Interviewer: What is the target?

Designer: A HicB-like antitoxin domain protein from Dethiosulfovibrionaceae. The site combines several helices with a strand and nearby loops, and the binder is a nanobody. All structures and binding effects here are computed estimates, untested by experiment.

Interviewer: The target sequence is: MNKVPYYTYPAVFYPDGDGWSVEFPDLENCFTSADSLEEALIEAQSILEDCMYFREVQKDEIPEPTDVDTIVPPEGGLVQRVVADMGPTRRAWSKKSVKKTLTVPSWMEEELKKHEDINVSFILQEAIKKELNIKEPSL

The starting nanobody is: QLQLVESGGGLVQAGGSLRLSCTASGSTKSMGWFRQGPGKEREFVAVILGSLDSLYYVDSVKGRFTISRDNAKNTLYLQMNSLKSEDTAVYYCAASQQSKNYLAWWGKGTRVTVSS

The predicted pose of the binder on its target:
């Protein structure tokens, strides 16, 4: 499948309870909600990026987007073009690992051997994220 | 800091079923199951995306596995039916707490072994 840098689809935003719902007329199983319209606009980009990523991985249909001017939103709602940036999205989902050769005090290694359920790589990654104040890309 | 604890793994005969659970220490946005088989790279199994639960499955488990969650209990489930030997792996739970929080929090995994 050809890797495109961007997708653009119309999204429908509408009031729903005390918040906002978002759906994409062209994309089944691509929807989310948020507490405010501003937050819903951010969530729309995020969910579109992830949904398109999984359509690519699953080799599911990637339909042509409907013309935004032909979509009539529900009362109180709006329609807006949403752009998915697929480069960062694909990189976030691709798992890249490198080896790091490290030393620990011998007593620490002896304690680790007693607890084979401990994932040292996981602990290291969490510590590095905390030190750098980084939230790792997911899903 | 979010903590994720998986349970429900074990030994099961081919054709059998298992239900995995993952309890999160707090609320989550997206959650998913990943697995790593012997000598293989970690692969996606099933995910729940966003607050309204957009569901995606890897093709090899479609129709056999069902992902679900109970937000009141902060618990993710994976119902695995019609298990095959190729499903043998360590299964990991992962979650995000915010939009664009690509840095998923991960559990330590629960082992599933499917014998013929």
């Amino acid at each position: 499948m050809n890797k495109v840098p961007y997708y653009t689809y119309p999204a429908v935003f509408y009031p729903d309870g005390d918040g906002w719902s978002v759906e994409f007329p062209d994309l089944e199983n691509c929807f989310t909600s948020a507490d405010s319209l501003e937050e819903a606009l951010i969530e729309a980009q995020s969910i579109l990026e992830d949904c398109m990523y999984f359509r690519e991985v699953q080799k599911d249909e990637i339909p042509e987007p409907t013309d935004v001017d032909t979509i009539v939103p529900p009362e109180g709602g709006l329609v807006q073009r949403v752009v998915a940036d697929m480069g960062p999205t694909r990189r976030a989902w691709s798992k890249k690992s490198v080896k790091k050769t490290l030393t620990v005090p011998s007593w620490m290694e002896e304690e680790l051997k007693k607890h084979e359920d401990i994932n040292v790589s996981f602990i290291l990654q969490e510590a590095i994220k905390k030190e750098l104040n980084i939230k790792e890309p997911s899903l | 800091q979010l903590q994720l604890v998986e349970s429900g793994g074990g030994l099961v005969q081919a054709g059998g079923s298992l239900r995995l659970s993952c309890t999160a220490s707090g609320s989550t946005k997206s959650m998913g199951w990943f697995r790593q088989g012997p000598g293989k790279e970690r692969e996606f199994v099933a995910v729940i995306l966003g607050s309204l639960d957009s569901l995606y499955y890897v093709d090899s488990v479609k129709g056999r596995f069902t992902i679900s969650r109970d937000n009141a209990k902060n618990t993710l489930y994976l119902q695995m039916n019609s298990l095959k030997s190729e499903d043998t792996a360590v299964y990991y739970c992962a979650a995000s707490q915010q939009s664009k929080n690509y840095l998923a929090w991960w559990g330590k995994g629960t082992r599933v072994t499917v014998s013929s």

How do they meet?

Designer: I number each chain sequentially, without an antibody scheme. Binder F44, V47, L49 and Y56 gather around target F54 on a helix. Binder S51, L52 and S54 follow the target strand F31 to S33, and binder K29 and K100 form salt bridges with target E43 and E49.

Interviewer: Is binding lower or higher after S54->K?

Designer: Far lower, by prediction. The serine hydrogen-bonds to the backbone of target N29 and F31, whereas with lysine the nanobody cannot be placed reliably. A long, charged side chain probably fits poorly so close to the target backbone. The starting design remains the current lead.

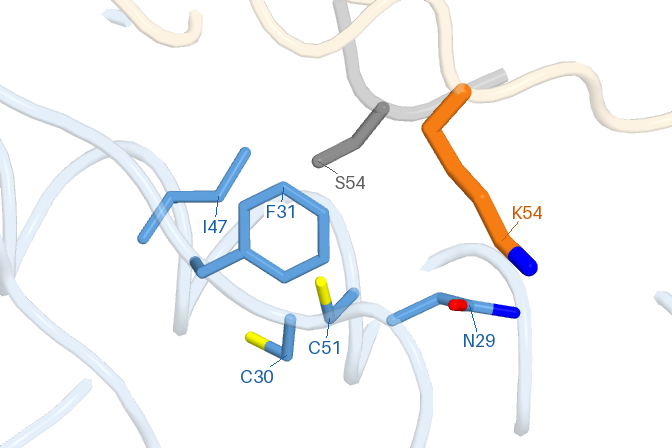
Binder S54->K near target N29, F31 and I47, with the old side chain gray, the new one orange and target residues blue. Here and below, any dashes link polar atoms that lie close in one sampled model; the description keeps to bonds found in a majority of the models.

Interviewer: If we make D53->M and Y102->N, do we lose affinity?

Designer: Yes, predicted affinity falls. Binder D53 grazes target N29 and F31, while methionine finds no steady partner. Position 102 moves from target A92 to P88. The nanobody shifts, and although its K108 reaches target F122, its S51, S54 and Y56 lose hydrogen bonds around the strand. Either substitution could be responsible, and neither is kept.

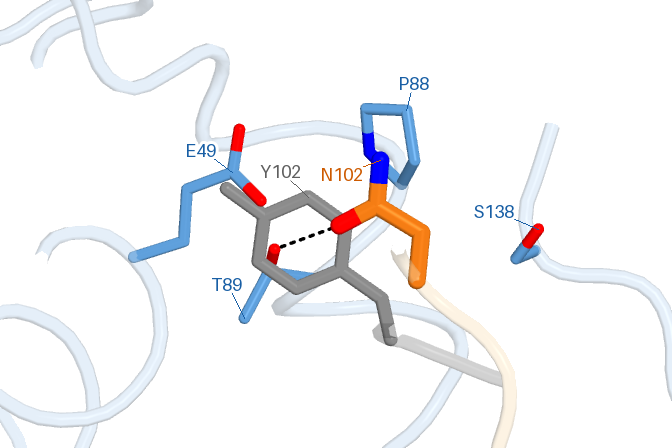
Binder Y102->N near target P88 and T89, with the old binder laid onto the new pose.

Interviewer: Would Y56->F be a step backward?

Designer: No, a predicted step forward. Removing the hydroxyl gives up a hydrogen bond to the backbone of target N29, but the ring still lies against target C51 and F54. That suggests the ring does the useful work. This variant becomes the current lead.

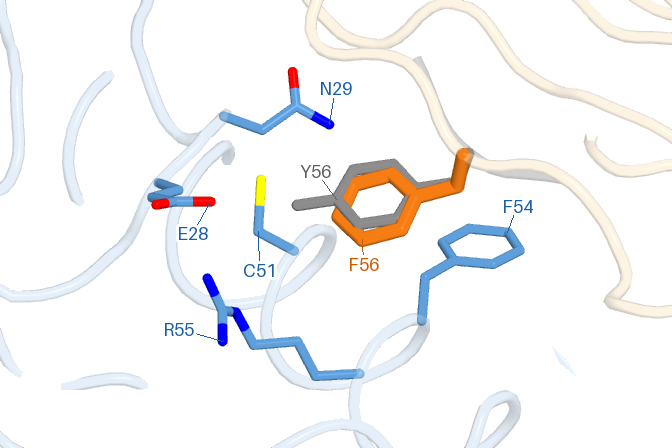
Binder Y56->F beside target N29, C51 and F54.

Interviewer: Is binding lower or higher after S96->I with L103->P?

Designer: Higher, in the model. Binder S96 has no steady contact, but isoleucine rests against target W93. Position 103 leaves that tryptophan and only brushes target A92. In the shifted pose, binder S30 meets target D50 and W93, and binder F34 meets target F54, while binder S99 loses its hydrogen bond to target E43. Better cover for the aromatic rings may explain the gain. Both substitutions carry forward.

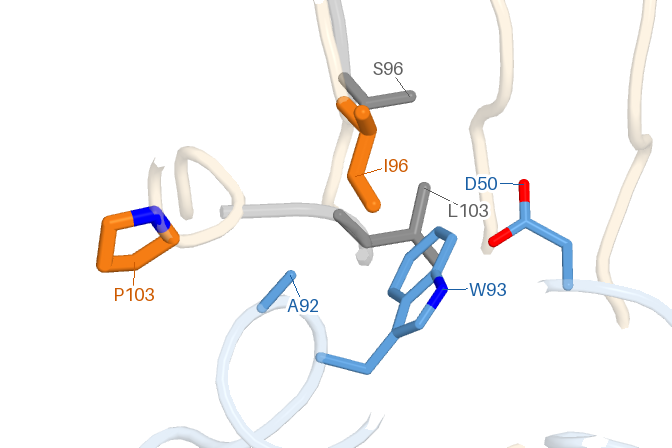
Binder S96->I and L103->P near target A92 and W93, with the old binder laid onto the new pose.

Interviewer: If we make L52->D, do we lose affinity?

Designer: No, predicted affinity is kept. Like leucine, aspartate lies against target F31 and T32. It adds a hydrogen bond to target S33, but binder S51 loses bonds to T32 and S33. It looks like an even trade, and the current lead keeps leucine.

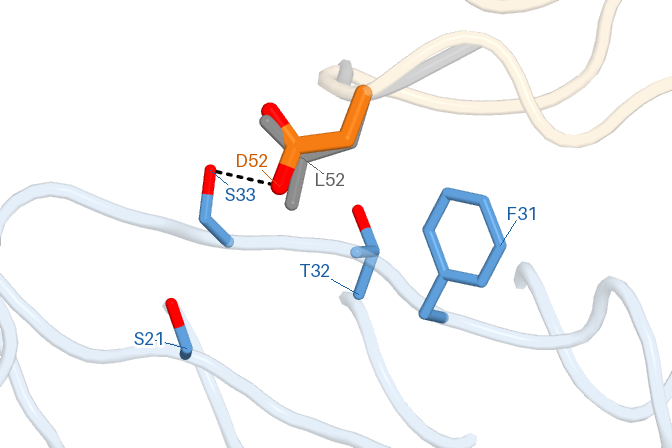
Binder L52->D beside target F31, T32 and S33.

Interviewer: Would K29->R with A104->W set the binder back?

Designer: Yes, modelled binding worsens greatly. Arginine keeps the salt bridge to target E43 and adds a hydrogen bond to target S46. Tryptophan still touches target W93 but lacks alanine's backbone hydrogen bond with target A92. The pose moves, and binder S30 and I96 come away from W93. Added bulk may disturb that patch, though the two effects cannot be separated. Both are dropped.

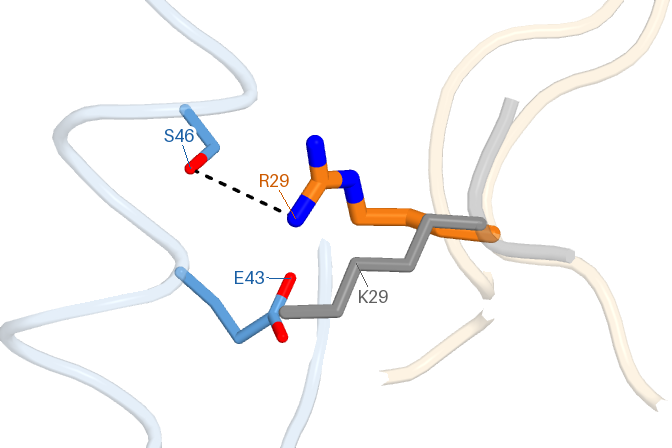
Binder K29->R beside target E43 and S46.

Interviewer: Is binding lower or higher after L55->V?

Designer: Neither; the prediction is essentially the same. Both side chains only skim target N29, so shortening this one probably matters little, despite small contact changes elsewhere. Leucine stays.

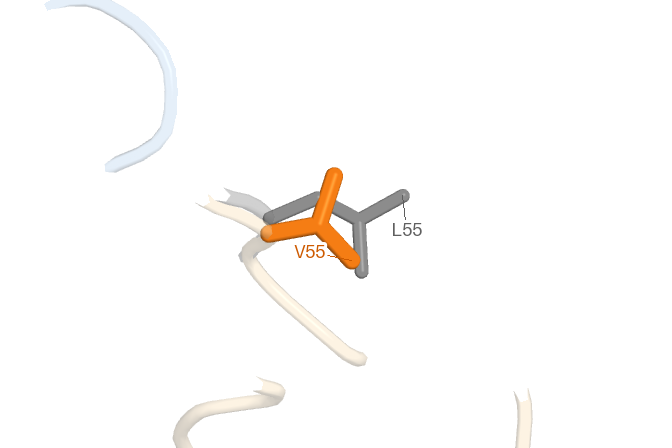
Binder L55->V, with no target residue close enough to be drawn.

Interviewer: Do G50->A and Y102->W cost affinity?

Designer: Yes, computed affinity falls sharply. Alanine, like glycine, hardly reaches target T32 and I47. Tryptophan swaps tyrosine's faint contact with target A92 for packing against target I134. Meanwhile binder S51 loses hydrogen bonds to the strand, and binder S30 loses its bond to target D50. Those losses may explain the drop, but either substitution could cause them. Neither is kept.

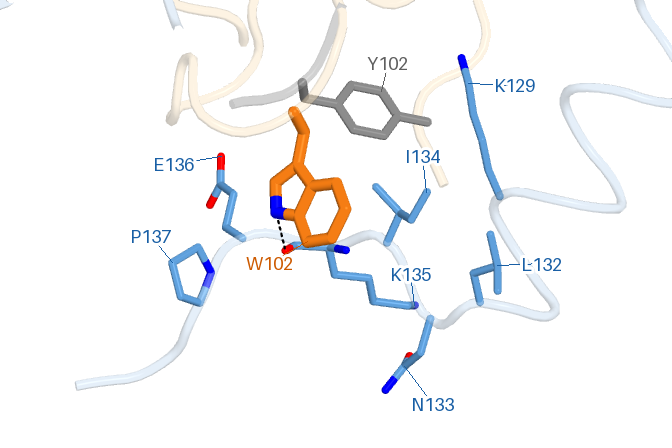
Binder Y102->W near target N133, I134 and E136.

Interviewer: Would I96->S with K100->P be a step backward?

Designer: Yes, predicted binding is far worse. In the current lead, K100 forms salt bridges with target E49 and D50, hydrogen-bonds to S46, and lies along P88, T89 and A92. Proline has neither the charge nor the reach for that. Serine also gives up target W93, and the shifted binder loses the backbone bond between its A104 and target A92. I96 and K100 stay.

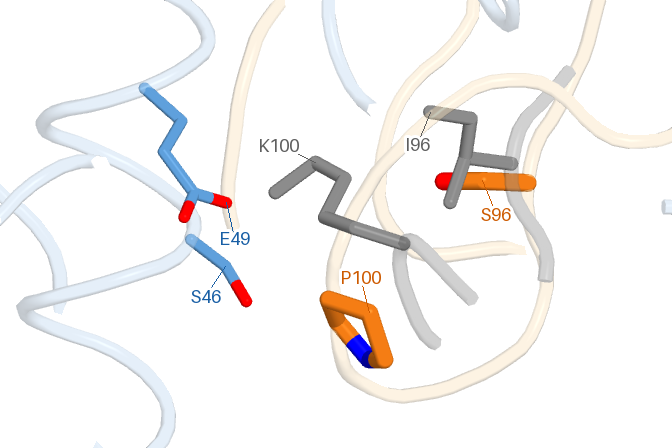
Binder K100->P and I96->S with target S46 and E49, the old binder laid onto the new pose.

Interviewer: Is binding lower or higher after L52->W?

Designer: Lower, by prediction. Tryptophan covers the same strand residues as leucine and adds a hydrogen bond to target S33. However, binder S51 loses its backbone bond to target T32, and binder K100 and A104 lose packing against target P88 and W93. The large ring may unsettle how the nanobody sits, and it is not kept.

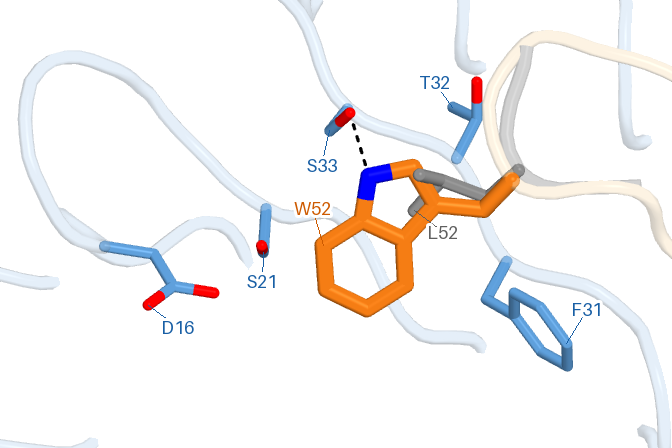
Binder L52->W beside target F31, T32 and S33.

Interviewer: If we make S54->V and Y102->I, do we lose affinity?

Designer: No, we gain a great deal in the model. Valine replaces serine's hydrogen bonds with packing against target N29, F31 and I47. Isoleucine only grazes target N133 and E136, as tyrosine does A92. Binder L49 gains target W93 and binder L55 gains a backbone bond to N29, though binder S30 and S51 give up hydrogen bonding. A compact nonpolar residue plausibly suits position 54 where lysine does not, but this step doesn't isolate it. Both enter the current lead.

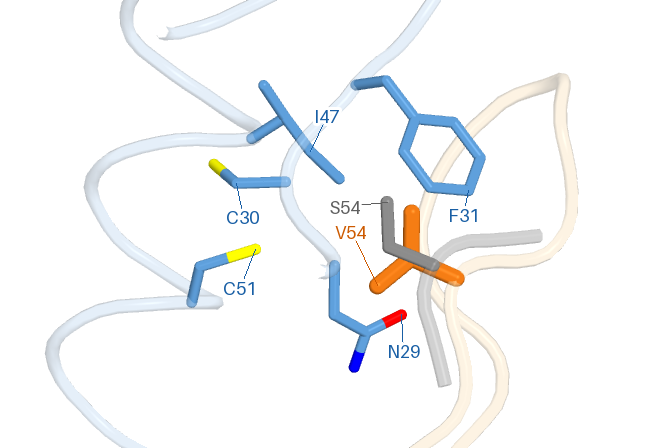
Binder S54->V beside target N29, F31 and I47.

Interviewer: Would L49->R with F56->Y be a setback?

Designer: Yes, a large predicted one, with no dependable bound arrangement. Binder L49 sits against target D50, F54 and W93, and binder F56 against target C51 and F54. Arginine may bring too much length and charge between those aromatic rings, although this pair alone cannot show that. The current lead stands.

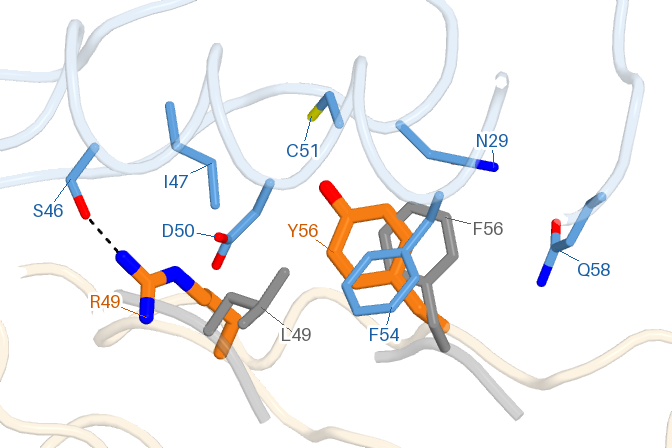
Binder L49->R and F56->Y near target D50, C51 and F54.

Interviewer: Is binding lower or higher after F56->Y alone?

Designer: Neither; it is predicted to be about the same. Tyrosine keeps the ring contacts and restores the hydrogen bond to target N29. This points to arginine as the main trouble in the previous step, and suggests that phenylalanine's earlier advantage depends on its surroundings. F56 stays.

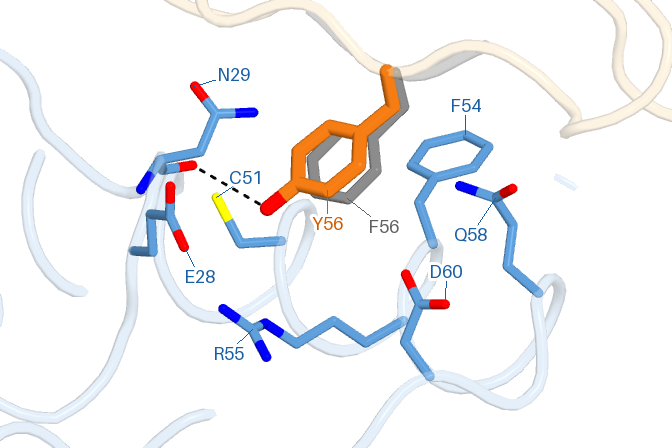
Binder F56->Y beside target N29, C51 and F54.

Interviewer: Do we lose affinity with K29->R and V47->T?

Designer: Yes, expected affinity falls steeply, and the model settles on no reliable pose. Binder K29 pairs with target E43, and binder V47 touches target F54. Threonine would put a hydroxyl beside that ring, which may be unfavorable. Both variants containing R29 fare badly, but neither isolates it. Both substitutions are dropped.

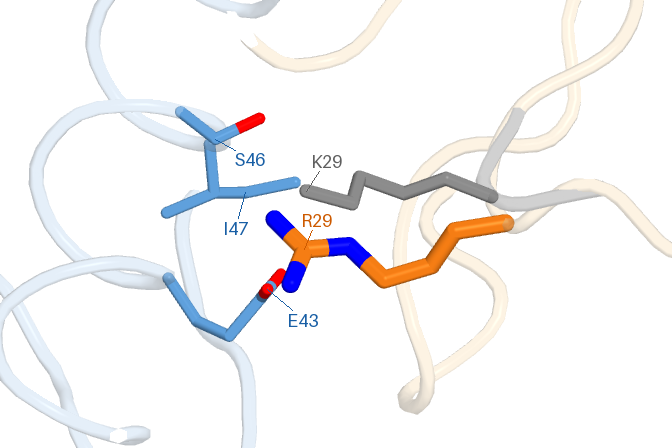
Binder K29->R near target E43, S46 and I47, with the variant laid onto the earlier design's pose.

Interviewer: Would P103->L be a step backward?

Designer: No, the prediction is more like standing still. Proline brushes target R91 and A92, while leucine brushes target E136. Binder S30 regains its hydrogen bond to target D50 as binder K100 loses its bonds to target S46, perhaps balancing out. Proline stays, though this hints that I96 matters more in their joint gain.

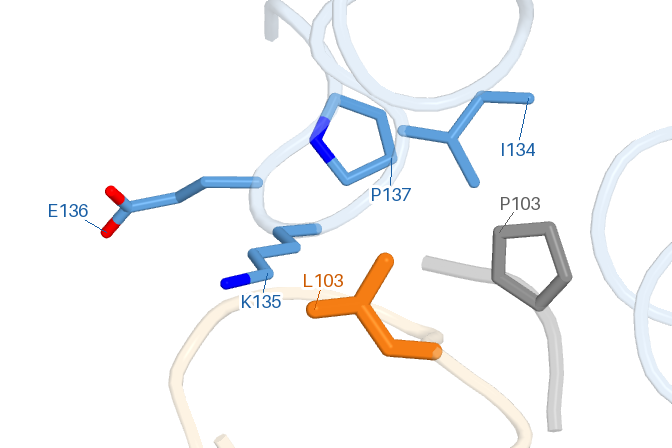
Binder P103->L near target K135 and E136, with the old binder laid onto the new pose.

Interviewer: Which design is best overall?

Designer: The one carrying S54->V, Y56->F, S96->I, Y102->I and L103->P. It has a confidently modelled interface and is predicted to bind far better than the start. Its sequence is: QLQLVESGGGLVQAGGSLRLSCTASGSTKSMGWFRQGPGKEREFVAVILGSLDVLFYVDSVKGRFTISRDNAKNTLYLQMNSLKSEDTAVYYCAAIQQSKNIPAWWGKGTRVTVSS

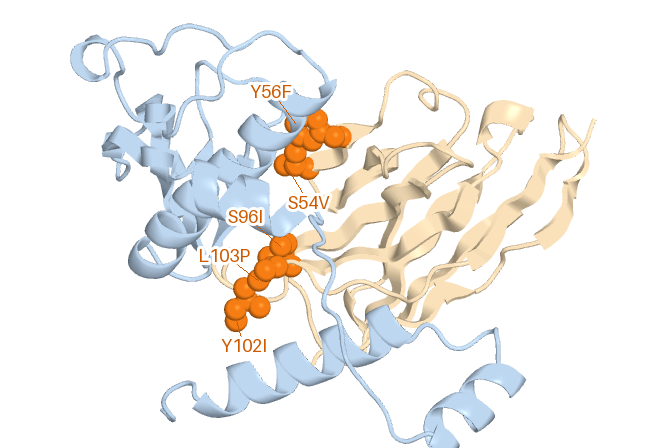
The final complex, with the target pale blue, the binder pale orange and side chains that differ from the start as orange spheres.

Interviewer: What does this target want from a binder?

Designer: The predictions favor nonpolar cover over target F54 and W93, supplied by binder F34, F44, V47, L49 and I96, with phenylalanine or tyrosine at 56. They favor binder K100 facing target E49 and D50, and keeping binder K29 opposite target E43. Along the strand, the favored design has hydrogen bonds from binder S51 and a compact valine at 54.

Binder positions 55 and 103 tolerate the alternatives tried, and 52 accepts aspartate but fares worse with tryptophan. The predictions argue against long, charged residues at 49 and 54. Less certainly, since the evidence comes from pairs, they also disfavor tryptophan at 102 or 104, threonine at 47, and replacing either lysine.